Q: The target is a PBDC1 homolog from Didymosphaeriaceae, possibly a single domain of it, and the binder is a 91-residue minibinder. Every structure and binding outcome discussed here is a computed prediction; none has been measured in a laboratory.
Target sequence: MSLGTQGAIPEGAQDNNPDVEAQWAVQAGKHMETYWNILEKVKGSNLRLTKIDDDIYAHFKKEFPEINVGGKLDQDAMKSKEGKERWRKFIGEYENKIDDYNFGTMLRDSPKAEYGPDTTIMSVRMQFYAVEIARNREGHNDWIYEKAHGN
Starting binder sequence: SRYRNILVLEYDGAIAIFLLDEDIDPDDVLRELRRLVRRGASVAEIVEALRENGVDIDEDFDSFEALAEYGKERVEDDDVEAYVNFHASLQ

Folding the sequences together gives this model.
Amino acid sequence: MSLGTQGAIPEGAQDNNPDVEAQWAVQAGKHMETYWNILEKVKGSNLRLTKIDDDIYAHFKKEFPEINVGGKLDQDAMKSKEGKERWRKFIGEYENKIDDYNFGTMLRDSPKAEYGPDTTIMSVRMQFYAVEIARNREGHNDWIYEKAHGN
Amino acid sequence: SRYRNILVLEYDGAIAIFLLDEDIDPDDVLRELRRLVRRGASVAEIVEALRENGVDIDEDFDSFEALAEYGKERVEDDDVEAYVNFHASLQ
């Protein structure tokens, strides 16, 4: 386990490390709860999740033009050998730009779902930023705010 | 819509959310508050630091959980465009 001195572990490096997986899951759960609370208070289309959202959005659309953020994510494509390599390269570009770029988080498999046991994907913060910035900008998360306010 | 920033704080499992003026960077406030918490700051000292950063708080609180509930009640339903600090932990 000498990939680094940080508690964060790159996706796919957690085999045989139950203590690291437990800490990663706790961190992901706290982030998930925080994000859900924010979406209930502010429309997603009005949120900026990083100071470089414009750069992340453009980069995401260029590298993953096939991903429809308005619908269900293709988890098999994401977990494939090719998909993992594409995401690894994408994530790595942010190592010195986003402080929490490789932290654990949870990603909904569809913008139409709430977080739940069957709708939640363990993911890396940069995957979360790429997908959720797009979901927010394209208006797919606004229903969360509206529901919390009686609509 | 109005331009504001959103400060998110997480401490002891509670999440607090506050509106900041557009020219106050949530990352700077978070950094200040992390320093205070590392030095053993009380909830009262956290509240005073928030007031010094322009958050309108007119009560005292015995716990961060109470402060967090107060802050959530004051986040307006207004059409607000906001940057939010997503790495929110004070610890």
Take Glu81Gln + Phe86Val first, with residue 81 on the binder's third strand and 86 in the loop after it. Does this variant retain less affinity for the target than the starting design, the current lead?

A: Yes, it is predicted to retain less, so the lead stands. Phe86 rests against target His31, Tyr35 and Ile38; Val86 only grazes His31 and a few neighbors. Residue 81 moves from target Asn46 to Arg48. A likely reason is that valine is too small to replace the phenyl ring, though the pair doesn't separate the two effects.

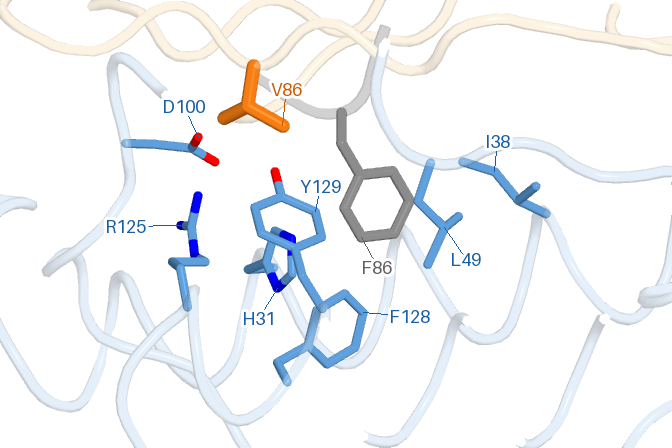
Close-up of Phe86Val, with the old side chain gray, the new one orange and target residues including His31, Ile38 and Tyr129 blue. Dashes in these pictures mark polar contacts in a single prediction; only those that persist from model to model count as bonds in the text.

Q: Val8 is on the binder's first strand, against target Thr34 and Ile38. Classify the effect of Val8Ala on interface affinity: enhancing, neutral or detrimental?

A: Neutral, by prediction, and the starting design remains the lead. Ala8 reaches the same two target residues, but only lightly. Since the trimmed side chain costs nothing noticeable, valine's extra bulk probably contributes little here.

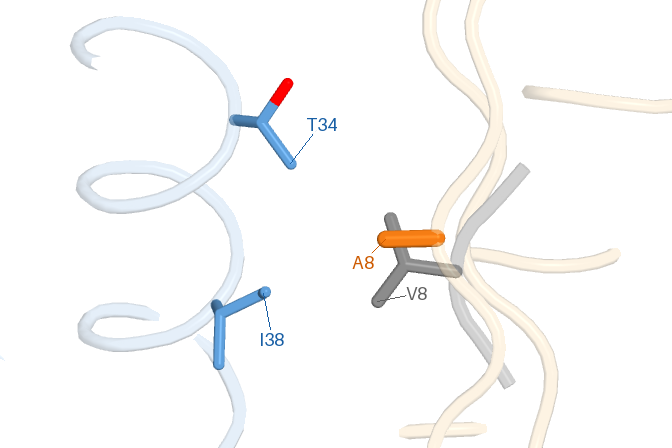
Close-up of Val8Ala beside target Thr34 and Ile38.

Q: His87 is in the loop after the third strand, touching target Phe103. Is this binder improved by His87Leu?

A: It appears not; predicted binding worsens, and the substitution is dropped. Leu87 makes no lasting contact with the target, so the touch on Phe103 disappears. Leucine is greasy but not aromatic, which may make it a poorer partner for that ring. This is a single substitution, so the loss belongs to it.

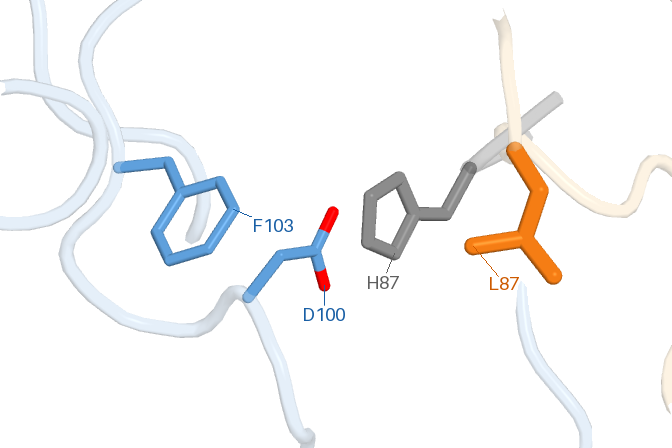
Close-up of His87Leu near target Asp100 and Phe103.

Q: Now Ile6Thr + Asp27Trp. Ile6, on the first strand, sits against target Val42; Asp27, on the first helix, forms a salt bridge with target Lys51. Does this variant retain less affinity than the current lead?

A: Yes, far less is predicted, and the lead is unchanged. The model no longer places the binder reliably, so the new contacts can't be read. What is at stake is clear: threonine is more polar than isoleucine, and tryptophan has no negative charge to offer Lys51. Either change could contribute.

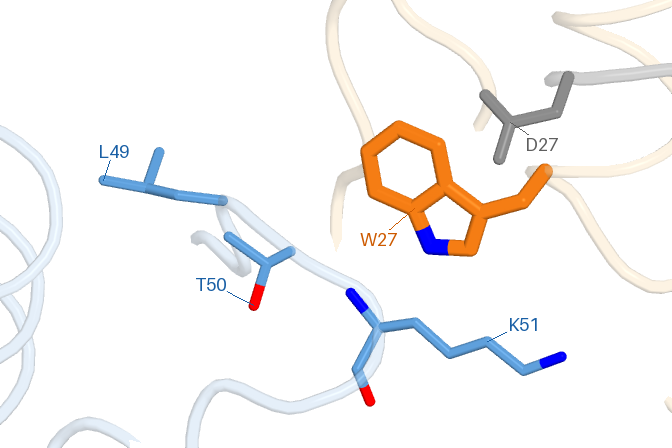
Close-up of Asp27Trp beside target Leu49, Thr50 and Lys51.

Q: Next is Glu10Leu + Ala82Glu. Glu10 is on the first strand, just brushing target Lys30. Ala82 is on the third strand, where its backbone pairs with the backbone of target Asn46 and Arg48. Enhancing, neutral or detrimental?

A: Detrimental, and strongly so in the prediction; neither substitution is kept. Again there is no dependable placement to inspect. One plausible reason is that a large charged side chain fits poorly where alanine sat in the strand pairing, but Glu10Leu came along too and may share the blame.

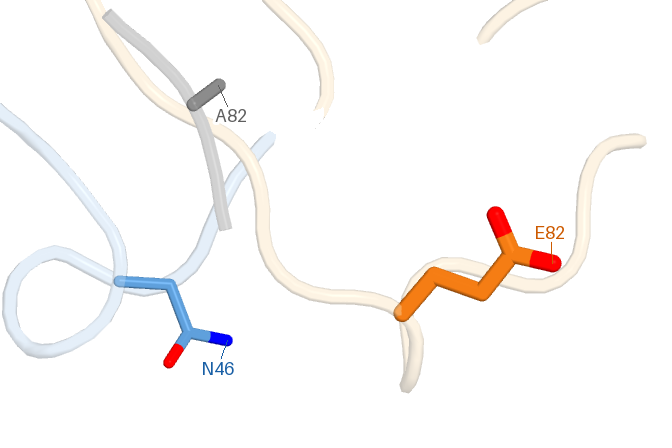
Close-up of Ala82Glu near target Asn46, with the variant laid onto the earlier design's pose.

Q: Tyr83, on the third strand, lies across target Arg48, Leu49, Thr50 and Lys51. Is this binder improved by Tyr83Asp + His87Met?

A: It appears not; predicted binding worsens and the lead holds. Asp83 keeps only Arg48 of the four residues Tyr83 covered, and Met87, like Leu87 before it, loses Phe103. Binder Tyr3 gains a hydrogen bond to Arg48, evidently without making up the difference. Aspartate may suit Arg48's charge, but it lacks tyrosine's broad surface.

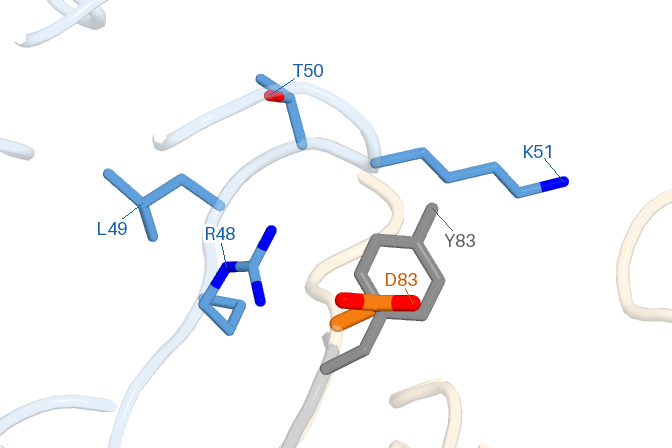
Close-up of Tyr83Asp beside target Arg48, Leu49, Thr50 and Lys51.

Q: Consider Lys72Gln + Phe86Ile. Lys72 is on the third helix, against target Lys41, and Phe86 is the loop residue seen earlier. Does this variant retain less affinity than the current lead?

A: No, it is predicted to retain about the same, so the lead isn't replaced. Gln72 still touches Lys41. Ile86 keeps His31 and Tyr35, trading Ile38 for Tyr129. Isoleucine is bulkier than valine, which may be why it holds on to more of this site than Val86 did.

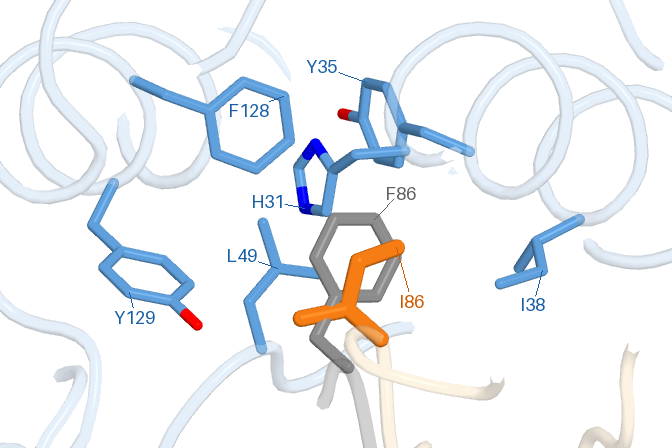
Close-up of Phe86Ile among target residues including His31, Tyr35, Ile38 and Tyr129.

Q: Glu10Leu returns, this time with a different partner: Glu10Leu + Ala82Phe. Enhancing, neutral or detrimental?

A: Detrimental, by prediction, though less severely than Glu10Leu + Ala82Glu; the lead stays. Leu10 now rests on Lys30, and Phe82 reaches target Val42. In exchange, residue 82 loses its backbone bond with Asn46 while keeping the one with Arg48, and Asp27 loses its salt bridge with Lys51. The bulky ring probably disturbs the strand pairing, though the pair leaves that unproven.

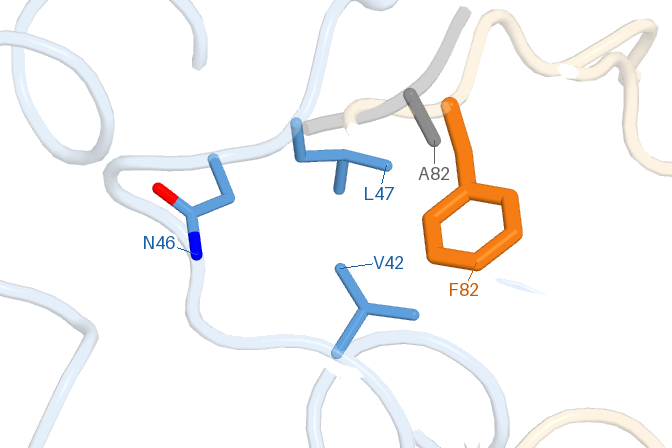
Close-up of Ala82Phe near target Val42, Asn46 and Leu47.

Q: Is this binder improved by Asp27Ser + Tyr83Pro, which alters the salt-bridging helix residue and the strand tyrosine together?

A: It appears not; predicted binding worsens sharply, and both substitutions are discarded. The model gives no trustworthy arrangement. Serine can't supply the charge that pairs with Lys51, and proline is a poor fit for a strand as well as lacking the aromatic ring. Those are sound reasons for concern, but the loss can't be divided between them.

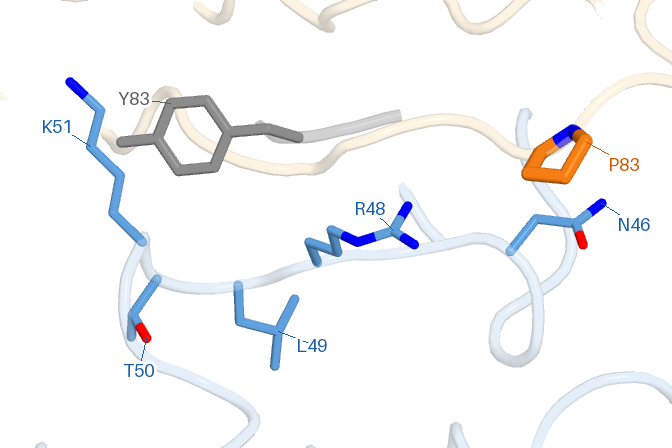
Close-up of Tyr83Pro near target Asn46, Arg48, Leu49, Thr50 and Lys51, with the variant laid onto the earlier design's pose.

Q: Ile6Thr comes back with Ile15Met. Ile15 is on the second strand, against target Glu33 and Thr34. Does the Ile6Thr + Ile15Met variant retain less affinity than the current lead?

A: Yes, far less in the prediction, so the starting design still leads. The binder's placement is again unreliable. Ile6Thr has now appeared in two variants that fail this way, which casts suspicion on putting a more polar residue beside Val42. Each time it had a partner, so its own effect remains open.

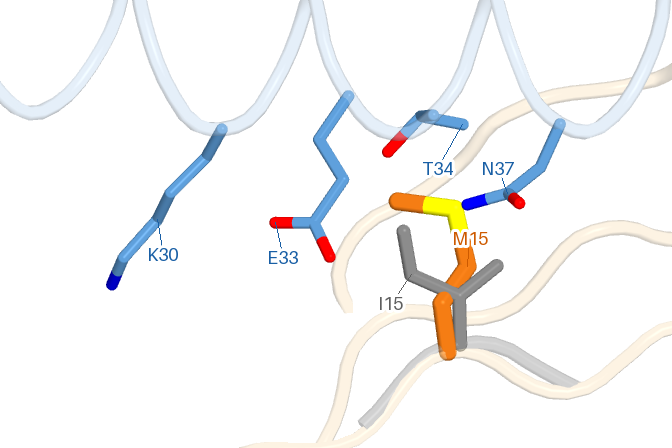
Close-up of Ile15Met near target Lys30, Glu33, Thr34 and Asn37, with the variant laid onto the earlier design's pose.

Q: Classify Val75Met + Glu81Gln. Val75 is in the loop before the third strand, against target Lys41; Glu81 is on that strand, against target Asn46. Enhancing, neutral or detrimental?

A: Enhancing, by prediction. This variant becomes the current lead, carrying Met75 and Gln81 forward. Both residues keep their old partners, and His87 additionally meets target Asp99. Methionine's longer side chain may cover Lys41 better, and glutamine, uncharged and polar, suits Asn46. Which matters more isn't resolved.

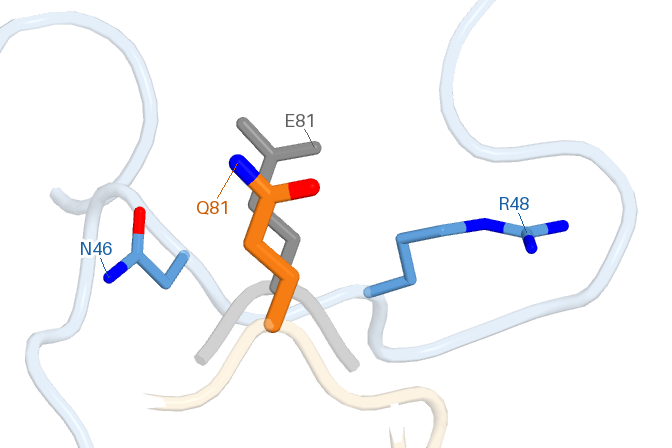
Close-up of Glu81Gln beside target Asn46 and Arg48.

Q: Leu30 is on the first helix and has no lasting contact with the target. Is the new lead improved by Leu30Lys?

A: It appears so, in the prediction, and Lys30 joins the current lead. Yet Lys30 doesn't touch the target either. Elsewhere, Val84 gains target Leu47 and Phe86 gains Thr34, while Tyr83 and Phe86 both lose Leu49. These small exchanges don't explain the gain.

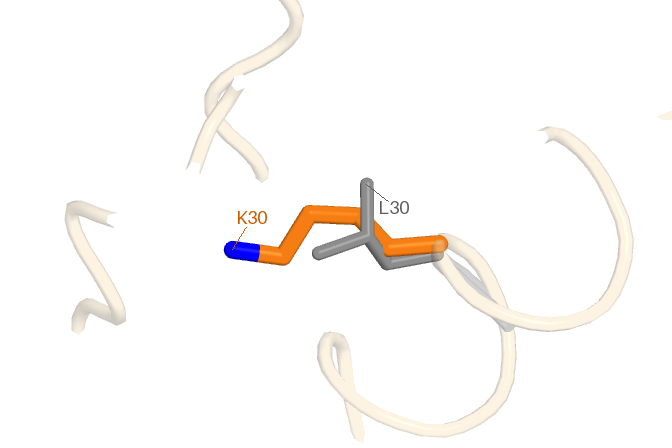
Close-up of Leu30Lys, where no target residue is close enough to be drawn.

Q: Phe86 now rests against target His31, Thr34, Tyr35 and Ile38, and His87 against Asp99, Asp100 and Phe103. Does the Phe86Val + His87Thr variant retain less affinity than this lead?

A: Yes, it is predicted to retain less, and the lead keeps both original residues. Val86 loses lasting contact altogether, and Thr87 only skims Asp100 and Tyr129. The binder also shifts on the target: Glu10 gains a salt bridge with Arg125, but Ala82 loses its backbone bond with Asn46. Two smaller side chains probably anchor this loop less well.

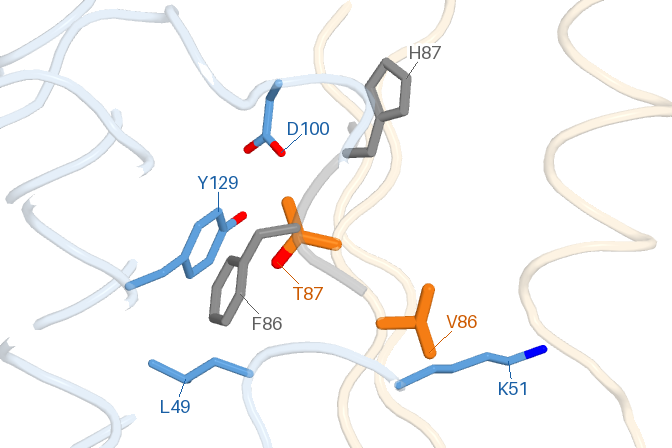
Close-up of Phe86Val + His87Thr near target Leu49, Lys51, Asp100 and Tyr129, with the old binder laid onto the new pose.

Q: Gly13, in the loop between the first two strands, lightly touches target Lys30. How would you classify Gly13Leu + His87Lys: enhancing, neutral or detrimental?

A: Detrimental, with a large predicted loss; the lead is unchanged. No reliable placement emerges. Lysine's positive charge might have been expected to suit Asp99 and Asp100, but the prediction shows no benefit. Leucine is also much bulkier than the glycine it replaces, so either substitution could be responsible.

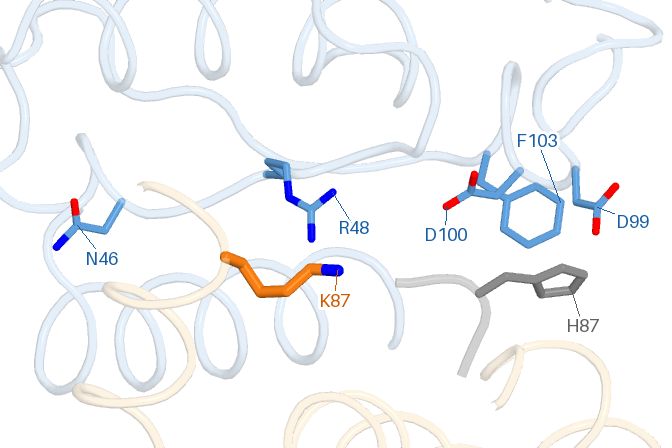
Close-up of His87Lys near target residues including Asp99, Asp100 and Phe103, with the variant laid onto the earlier design's pose.

Q: Is the lead improved by Ile15Val + His87Gly? In this lead, Ile15 sits against target Lys30.

A: It appears so, by prediction, and Val15 and Gly87 are carried forward in a new lead. Val15 rests on Thr34, while Gly87 swaps its side-chain contacts for a hydrogen bond from its backbone to Asp100. Phe86 also reaches Tyr129, and Tyr83 regains Leu49. With no side chain, glycine may let the loop settle closer, but the pair's credit is shared.

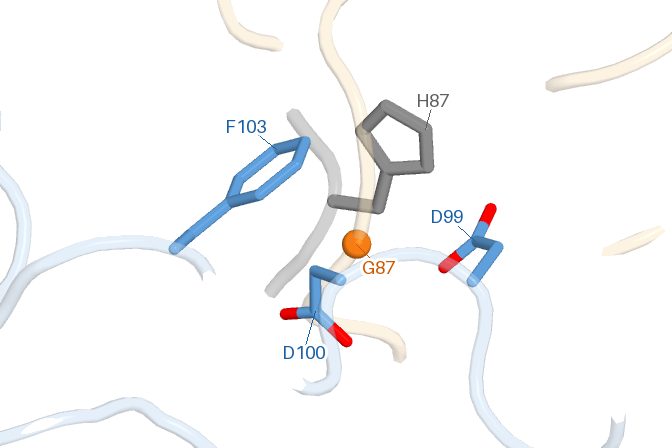
Close-up of His87Gly near target Asp99, Asp100 and Phe103.

Q: Glu59 is in a loop away from the target. Does the Glu59Gln + Gly87Phe variant retain less affinity than the current lead?

A: Yes, far less is predicted, so Gly87 stays. The binder can't be placed dependably. Because Glu59 had no target contact, suspicion falls on Phe87, whose large ring may not fit where glycine's backbone met Asp100. That remains an inference, as the substitutions came together.

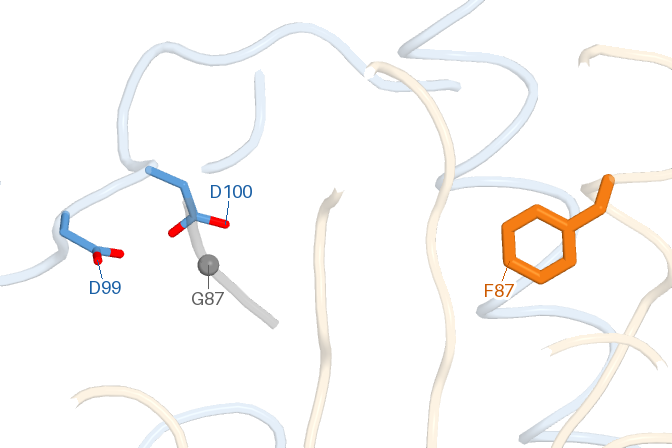
Close-up of Gly87Phe near target Asp99 and Asp100, with the variant laid onto the earlier design's pose.

Q: Glu76, in the loop before the third strand, lightly touches target Lys41. Classify Glu76Asp: enhancing, neutral or detrimental?

A: Detrimental, in the prediction, and Glu76 is retained. Asp76 keeps the charge and the same faint contact, so its own surroundings explain little. Nearby, Val80 loses target Val42, while Ile17 gains Thr34. The shorter side chain may subtly disturb the loop.

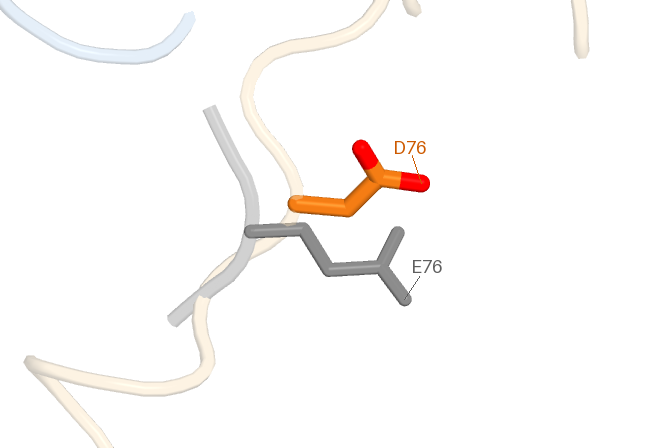
Close-up of Glu76Asp, where no target residue is close enough to be drawn.

Q: Is the lead improved by Val15Ile + Asp27Tyr, which restores the original residue at 15 and changes the helix residue that pairs with Lys51?

A: It appears not; predicted binding worsens greatly, and the lead stands. Ile15 still rests on Thr34, but Tyr27 has no lasting target contact, so the salt bridge with Lys51 is gone. Asp77 also loses its contact with target His149. The missing charge at 27 is the likelier cause, though not an isolated one.

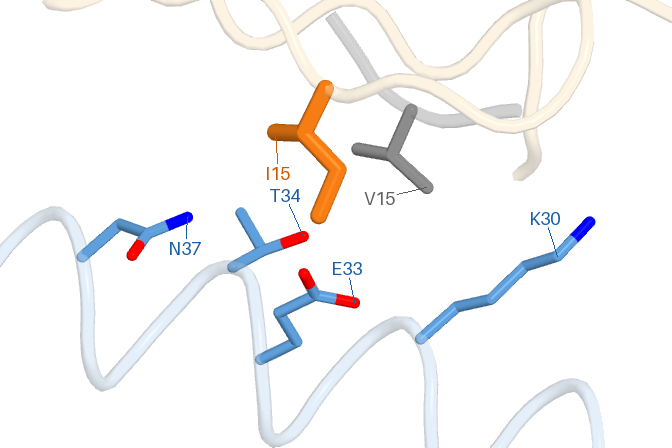
Close-up of Val15Ile near target Lys30, Glu33, Thr34 and Asn37.

Q: Which design is the overall best, and how does it compare with the start?

A: It is the lead that carries Ile15Val, Leu30Lys, Val75Met, Glu81Gln and His87Gly, and it is predicted to bind far better than the starting design.
Best design sequence: SRYRNILVLEYDGAVAIFLLDEDIDPDDVKRELRRLVRRGASVAEIVEALRENGVDIDEDFDSFEALAEYGKERMEDDDVQAYVNFGASLQ

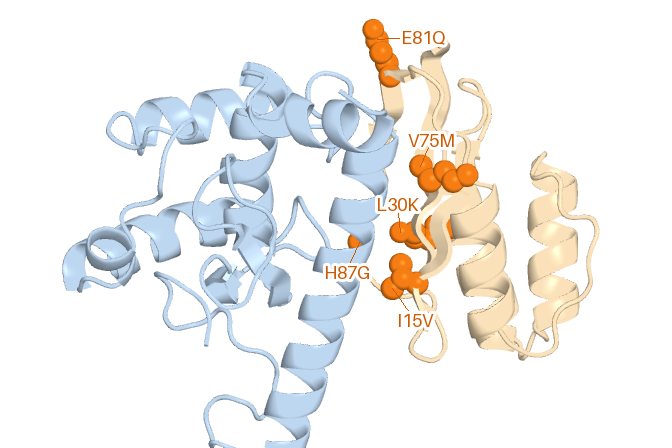
The whole final complex, with the target pale blue, the binder pale orange and the side chains that differ from the start shown as orange spheres.

Q: What does this target want from a binder?

A: The predictions favor negative charge facing target Lys51, supplied by Asp25 and Asp27. Tryptophan, serine and tyrosine at 27 all accompany large losses, though always with a second substitution.

On the third strand, they favor a small residue at 82, where the backbone pairs with Asn46 and Arg48, and a broad aromatic at 83, lying over Arg48 to Lys51. Glutamate or phenylalanine at 82, and aspartate or proline at 83, are best avoided, again with the caution that each was paired. Glutamine at 81 suits Asn46 in the best design, but doesn't rescue the variant with Val86.

Position 86 calls for a bulky hydrophobic side chain among His31, Tyr35, Ile38 and Tyr129. Phenylalanine serves well, isoleucine appears tolerable, and valine falls short in both pairs that contain it. At 87, glycine with its backbone bond to Asp100 belongs to the best design; leucine alone is worse, and the pairs with methionine, threonine, lysine or phenylalanine also lose.

Toward Thr34, Ile38 and Val42, the predictions favor modest hydrophobic residues: isoleucine at 6 and 17, and valine at 15. Threonine at 6 is a risk, while trimming Val8 to alanine costs little. Methionine at 75 covers Lys41, and Asp77 bonds with His149. The benefit of Lys30, which touches nothing on the target, is a reminder that contacts don't explain every predicted gain.